Biochemist: A tyrosine on a strand of the target, a RelE/StbE replicon stabilization toxin from Euryarchaeota, sits among the CDR3 residues of a 126-residue nanobody.

The target sequence is: MSYEVYMLPKAKKKLDKFPDSHRIKQKLEELENFPNVRNVVRISENIYRMRIGDYRALFKVYEETSVIVVVNVDVRGRIYKGL

The starting binder is: QVQLVESGGGPVEAGGSLRLSCAASGRDVSGYDLAWFRQAPGKEREFLSVLYLSSGRTSIADSVKGRFTMSRDPAKITVYLQMNGLKPEDTAVYYCAAVLPRLGRRSPRRLIVYDWGQGTQVTVSS

The two are predicted to dock like this:
Amino acid sequence: MSYEVYMLPKAKKKLDKFPDSHRIKQKLEELENFPNVRNVVRISENIYRMRIGDYRALFKVYEETSVIVVVNVDVRGRIYKGL
Amino acid sequence: QVQLVESGGGPVEAGGSLRLSCAASGRDVSGYDLAWFRQAPGKEREFLSVLYLSSGRTSIADSVKGRFTMSRDPAKITVYLQMNGLKPEDTAVYYCAAVLPRLGRRSPRRLIVYDWGQGTQVTVSS
């Protein structure tokens, strides 16, 4: 049983513009194994943050449907904007 | 904000072909993947194909594989559904849809549709 990982369109647009976009996408795919993933901390009720080098990804977990939605990806210090 | 406009539907004889177009525009349009669905009278909407905008890859439903092909205009956010060997059973309203992009290598169990186009009618006569 694994999660399906989606992205908000705004997050995807930002991710596609980063020079490291391919590497970041590969790391985000690991969220299919949630909660058995590294570099993840819980921020609040269903919101988590993943560290990917100098980047951070903010994502929501919907346990009932086994869905994760990445809501933002950005460099450290800017990750909560647009939430 | 995304806007989806389908065109290219109409009457066609059995065995014939049509190419549907979906012009996608709007502030966040490049952040979605694009899909085709159809709805025959009295039935639920049926998934036909999806194009992943970042890779250009497509996935086609088994029921139409070999007859329908999805493609894109590389210069625009416009996708096409080429339909060959049409049958009366293909009669339906065809919809373009903006779907949340998905990460991962497994085929998704579902598509999460953000918005639908108005639809274009395809009528296949025997």

How do they meet?

Structural biologist: The structures and outcomes here all come from computation, not measurement. Numbering runs sequentially along each chain, without an antibody scheme. That tyrosine is target Y6, flanked by binder R102 and I112. Binder P101 and L103 form backbone hydrogen bonds with target M7 and V5, while CDR3 arginines pair with target E4 and E32. CDR1 lies against a target helix bearing P9, K10 and K13.

Biochemist: Call the best design so far the template. Is the S54->Y + P101->M + L103->F candidate a stronger binder?

Structural biologist: No, it's predicted to be weaker. No reliable binding mode emerges. In the template, P101 rests against target M7 and K12, and L103 against V5, M7 and L28, while S54 in CDR2 is peripheral. Larger side chains might disturb the backbone pairing, but no single edit can be blamed.

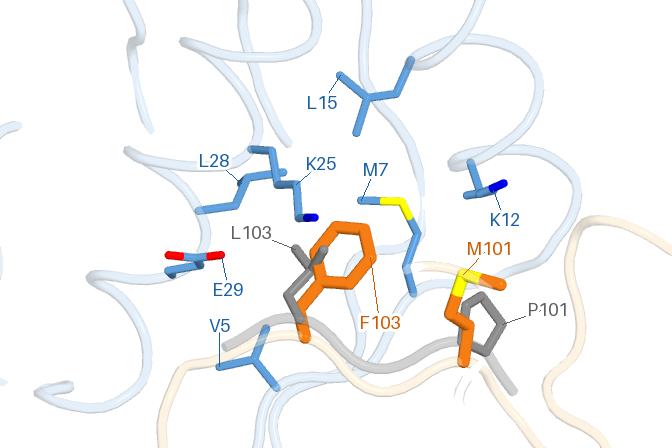
Binder L103->F + P101->M near target V5, M7, K12 and L28, with old side chains gray, new ones orange and target residues blue. Each close-up shows one of several predicted models, with close polar atoms joined by dashes; the description keeps to bonds found in a majority of the models.

Biochemist: How does L100->I + S107->V compare with the template in affinity?

Structural biologist: It falls far short in the prediction. Binder L100 had leaned on target P9, and S107 only grazed E4. The candidate cannot be placed with confidence, so contacts don't explain why these modest CDR3 edits cost so much.

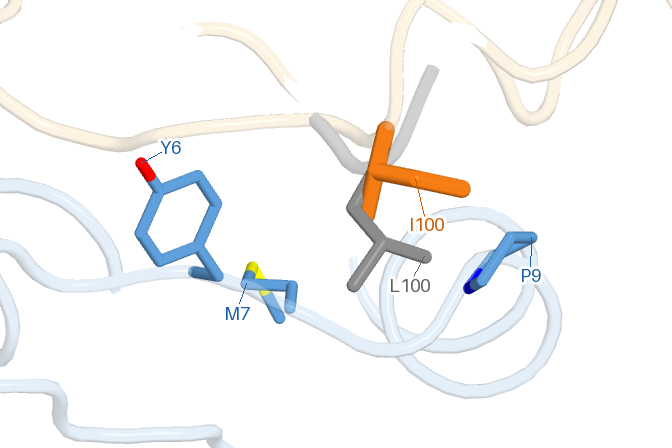
Binder L100->I beside target Y6, M7 and P9.

Biochemist: Does P101->A improve affinity?

Structural biologist: Yes, predicted affinity improves, and this becomes the template. Alanine keeps the backbone bond to target M7 and the contact with K12, though it stops packing against M7. Binder D28 picks up target P9 as L100 lets it go. Removing proline's ring may let the loop settle more comfortably along the strand.

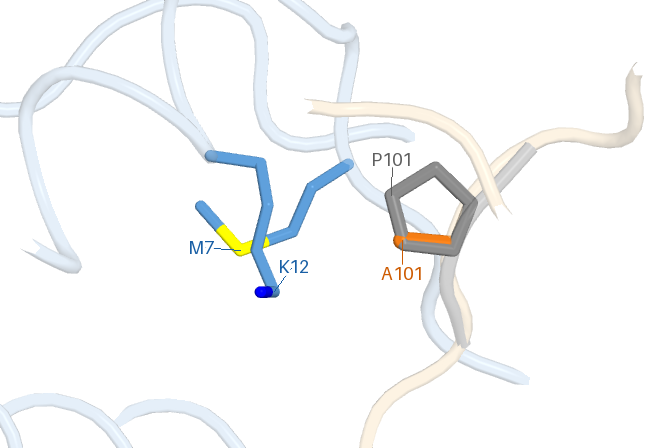
Binder P101->A beside target M7 and K12.

Biochemist: Is the I112->S candidate a stronger binder?

Structural biologist: No, it's predicted to be much weaker. Isoleucine had covered part of target Y6, and with serine there is no dependable pose. This is a lone edit, so I infer that the aromatic ring needs a hydrophobic partner here, which small, polar serine cannot supply.

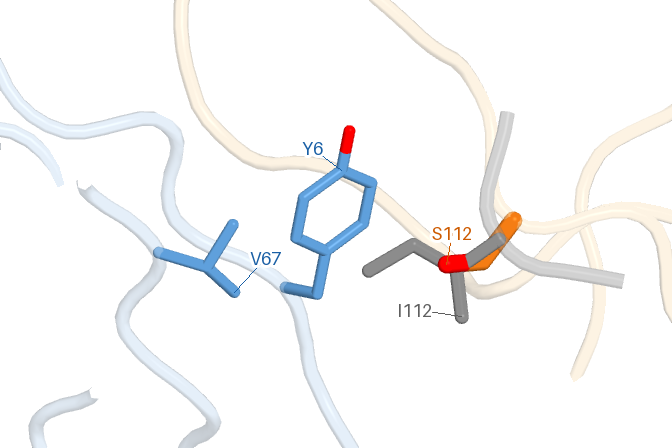
Binder I112->S beside target Y6 and V67.

Biochemist: How does G31->S measure up against the template?

Structural biologist: Its computed affinity falls far short. This CDR1 glycine only skims target P9 and K12. Serine presses against both and hydrogen bonds to the P9 backbone, but binder D28 loses its packing on P9 and K10. The added side chain probably displaces the loop, so a new hydrogen bond need not be a net gain.

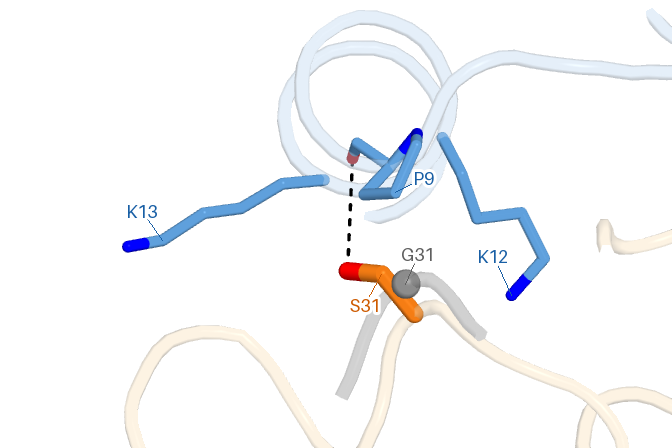
Binder G31->S beside target P9, K12 and K13.

Biochemist: Does G104->A + R106->L + S107->H raise affinity?

Structural biologist: No, modelled affinity drops. Binder A104 gains contact with target E29, but L106 forfeits the salt bridge to E32, and H107 finds no lasting partner. Binder R109 also loses its hold on target S2 and E4. The lost polar contacts plausibly outweigh the new packing.

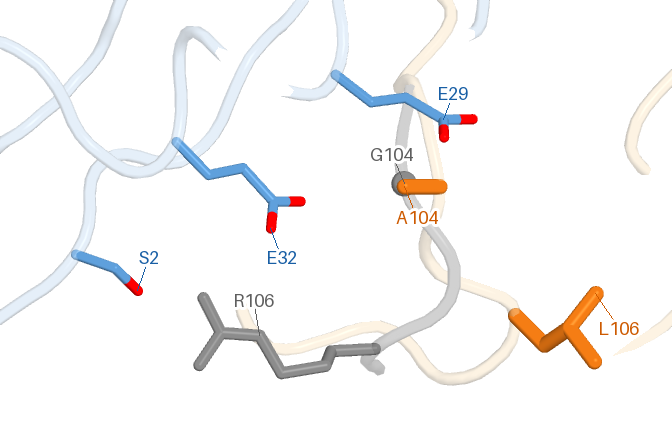
Binder G104->A + R106->L near target S2, E29 and E32.

Biochemist: Does D28->M + R109->M make a stronger binder?

Structural biologist: No, it's expected to bind about as well, so the template stays. Binder M28 gives up the salt bridge to target K13 yet still lies against P9, K10 and K13. Binder M109 retains the backbone hydrogen bond to target E4 while shedding arginine's other contacts. Binder L103 and R110 add packing on target K25 and E4, respectively. Neither removed charge seems essential here.

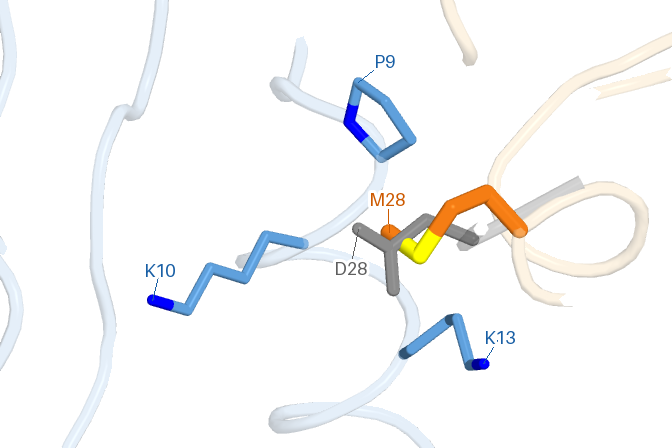
Binder D28->M beside target P9, K10 and K13.

Biochemist: How does Y32->N + A101->L + R110->K compare with the template?

Structural biologist: It falls short in predicted affinity. Binder N32 loses tyrosine's contact with target P9, and D28 comes off P9 and K10. Binder L101 keeps its backbone bond but leaves target K12, while K110 preserves the hydrogen bonds to Y6 and T65 and reaches V67. Gains at binder L100 and R102 don't compensate. A looser CDR1 is one possible cause.

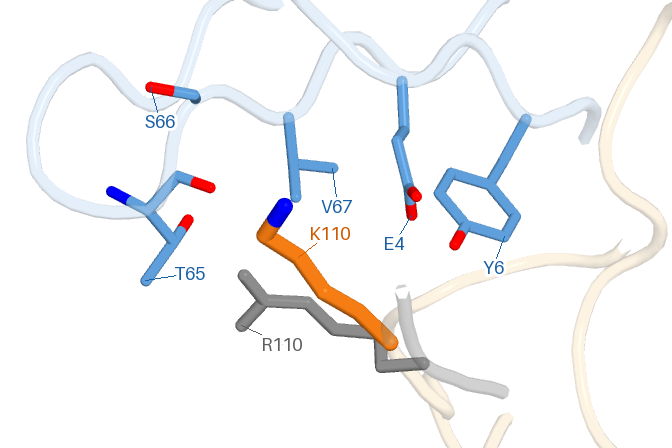
Binder R110->K among target E4, Y6, T65 and V67.

Biochemist: Does S30->G + R109->P + I112->G improve affinity?

Structural biologist: No, predicted affinity drops sharply. The complex has no trustworthy arrangement. Binder S30 was marginal, but R109 had held target M1, S2 and E4, and I112 had met Y6. Stripping that isoleucine echoes the serine result, although proline at 109 could also distort the loop.

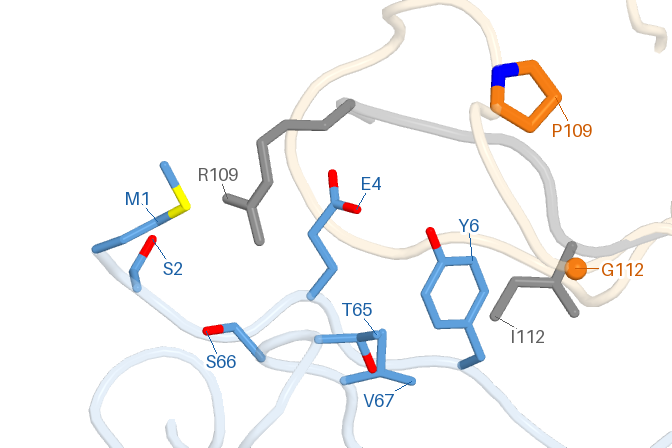
Binder R109->P + I112->G, laid onto the template's pose, near target S2, E4, Y6 and V67.

Biochemist: Is the S54->P + S107->P + P108->F candidate a stronger binder?

Structural biologist: Yes, it's predicted to be stronger, and all three edits enter the template. Binder P54 now rests on target D16, and neighbouring L53 gains a backbone hydrogen bond to K12. In CDR3, P107 makes no persistent contact, F108 just brushes target E4, and R109 loses its bond to S2. Closer CDR2 contact may explain the gain, but so might a reshaped CDR3.

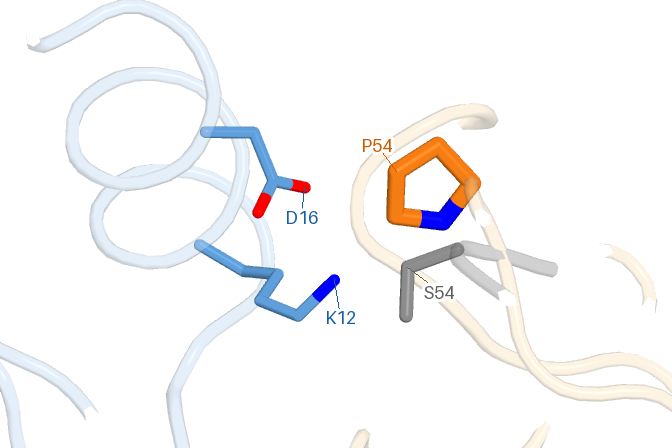
Binder S54->P beside target K12 and D16.

Biochemist: Where does D28->Y + R102->K + G104->D stand against this template?

Structural biologist: Far below it in computed affinity. Binder Y28 touches only target K10, abandoning P9 and K13. Binder K102 still lies against target E4 and Y6 but lacks the E4 salt bridge. Binder D104 brings an acid near target E29, which may be repulsive. Any of these could contribute.

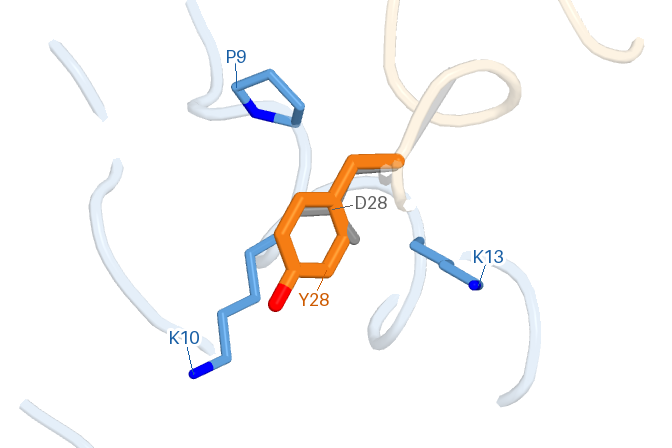
Binder D28->Y beside target P9, K10 and K13.

Biochemist: Does R102->L + R109->H improve affinity?

Structural biologist: No, expected affinity drops. Leucine preserves the packing on target E4 and Y6 without the salt bridge, and histidine hardly reaches E4, losing the backbone hydrogen bond that methionine had kept. Both edits loosen the grip on one glutamate, which probably accounts for the decline.

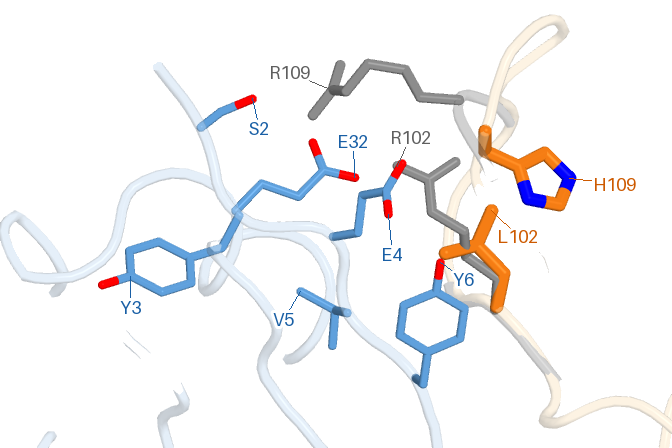
Binder R102->L + R109->H near target S2, E4, Y6 and E32.

Biochemist: Is the S30->K + L103->R candidate a stronger binder?

Structural biologist: No, it's modelled as far weaker. Its placement is uncertain, so I can only reason from the template. Arginine would push a charge into the hydrophobic patch of target V5, M7 and L28, and lysine at binder position 30 would sit near the like charge of target K13.

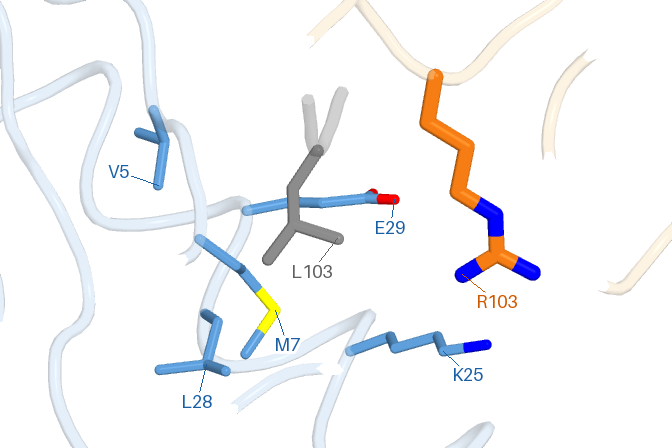
Binder L103->R, laid onto the template's pose, near target V5, M7 and L28.

Biochemist: How does G31->S + R110->H + Y114->E compare with the template?

Structural biologist: Its predicted binding falls short. Binder H110 keeps the backbone bond to target Y6 but loses the E4 salt bridge and the T65 hydrogen bond. Binder S31 again meets target P9 and K12 as D28 leaves P9 and K10, and P54 separates from target D16. Binder position 114 has no stable contact before or after.

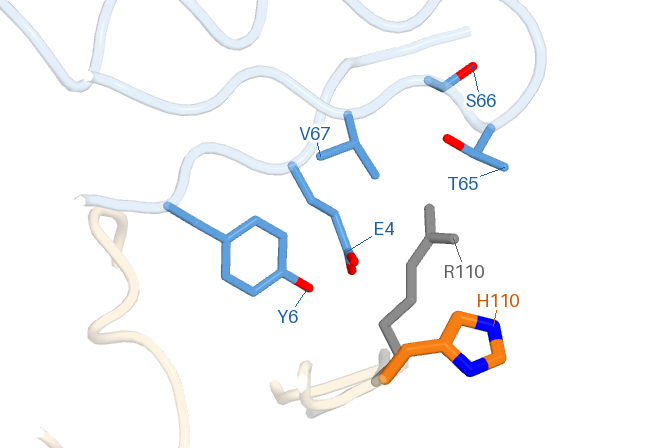
Binder R110->H among target E4, Y6, T65 and V67.

Biochemist: Does D28->N + Y32->E increase affinity?

Structural biologist: No, computed affinity drops steeply. Binder N28 retains only packing on target K13, without the salt bridge, and E32 scarcely meets P9. Binder L100 and Y114 gain contacts, while P54 loses target D16. Proline rings pack well against aromatics, so glutamate is probably a poor substitute for tyrosine, though the two edits aren't separated.

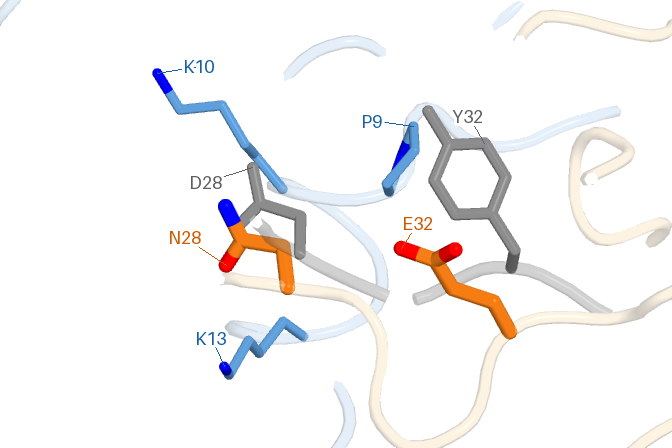
Binder D28->N + Y32->E beside target P9, K10 and K13.

Biochemist: Is the S30->G + P54->D candidate a stronger binder?

Structural biologist: Yes, stronger by prediction, and it becomes the template. Binder D54 forms salt bridges with target K12 and K25, which seem to outweigh its closeness to acidic D16. Binder G30 still only grazes target K13, but V29 gains a backbone hydrogen bond to that lysine, and L100 packs against L8 and P9. Binder D28 loses its salt bridge, and L53 its bond to target K12. The new charge pairs are a tempting explanation, but glycine may also help CDR1 adjust.

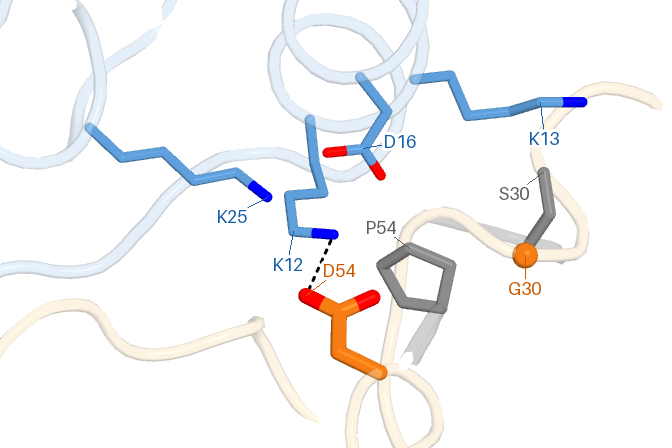
Binder P54->D + S30->G near target K12, K13, D16 and K25.

Biochemist: How does L103->I compare with that template?

Structural biologist: It matches it closely in predicted affinity and isn't carried forward. Isoleucine keeps the backbone bond to target V5 and the packing on V5, M7 and L28, adding E29. Binder R106 pairs with target E32 and F108 meets E4 and Y6, while R102 slips off E4. The patch appears to accept either aliphatic shape.

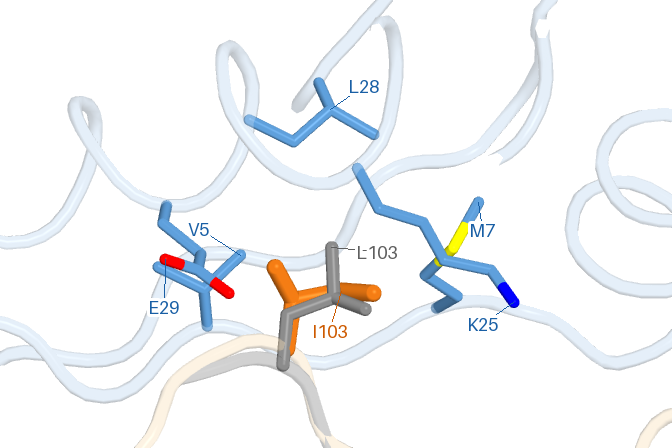
Binder L103->I beside target V5, M7, L28 and E29.

Biochemist: Which design comes out best overall?

Structural biologist: The one carrying S30->G + S54->D + P101->A + S107->P + P108->F relative to the start. It is predicted to bind far better than the starting binder, with a confidently modelled interface.

Its sequence is: QVQLVESGGGPVEAGGSLRLSCAASGRDVGGYDLAWFRQAPGKEREFLSVLYLDSGRTSIADSVKGRFTMSRDPAKITVYLQMNGLKPEDTAVYYCAAVLARLGRRPFRRLIVYDWGQGTQVTVSS

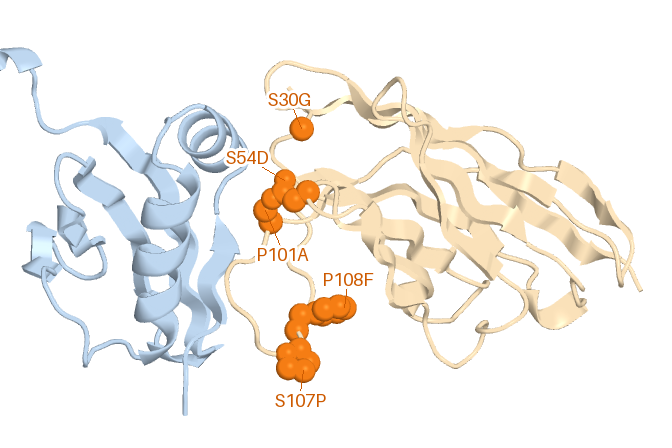
The whole final complex, with the target pale blue, the binder pale orange and side chains that differ from the start as orange spheres.

Biochemist: So what does this target want from a binder?

Structural biologist: The predictions favor a CDR3 whose backbone pairs with target V5 and M7, with alanine at binder position 101 and leucine or isoleucine at 103. They favor hydrophobic cover for target Y6, most clearly from binder I112, with L100 alongside, and arginines at binder positions 102 and 110 near target E4. Binder position 109 appears to tolerate methionine, which keeps its backbone bond.

Along the helix, they favor glycine at binder position 31, tyrosine at 32, and a residue at 28, aspartate or methionine, that stays against target P9 and K10. Aspartate at binder position 54, facing target K12 and K25, is favored together with glycine at 30.

The clearest things to avoid in the binder are serine at 31 or 112, each tested alone. Combined edits also argue, less directly, against bulk at 101, an aromatic or charged residue at 103, and giving up the salt bridges to the target's glutamates.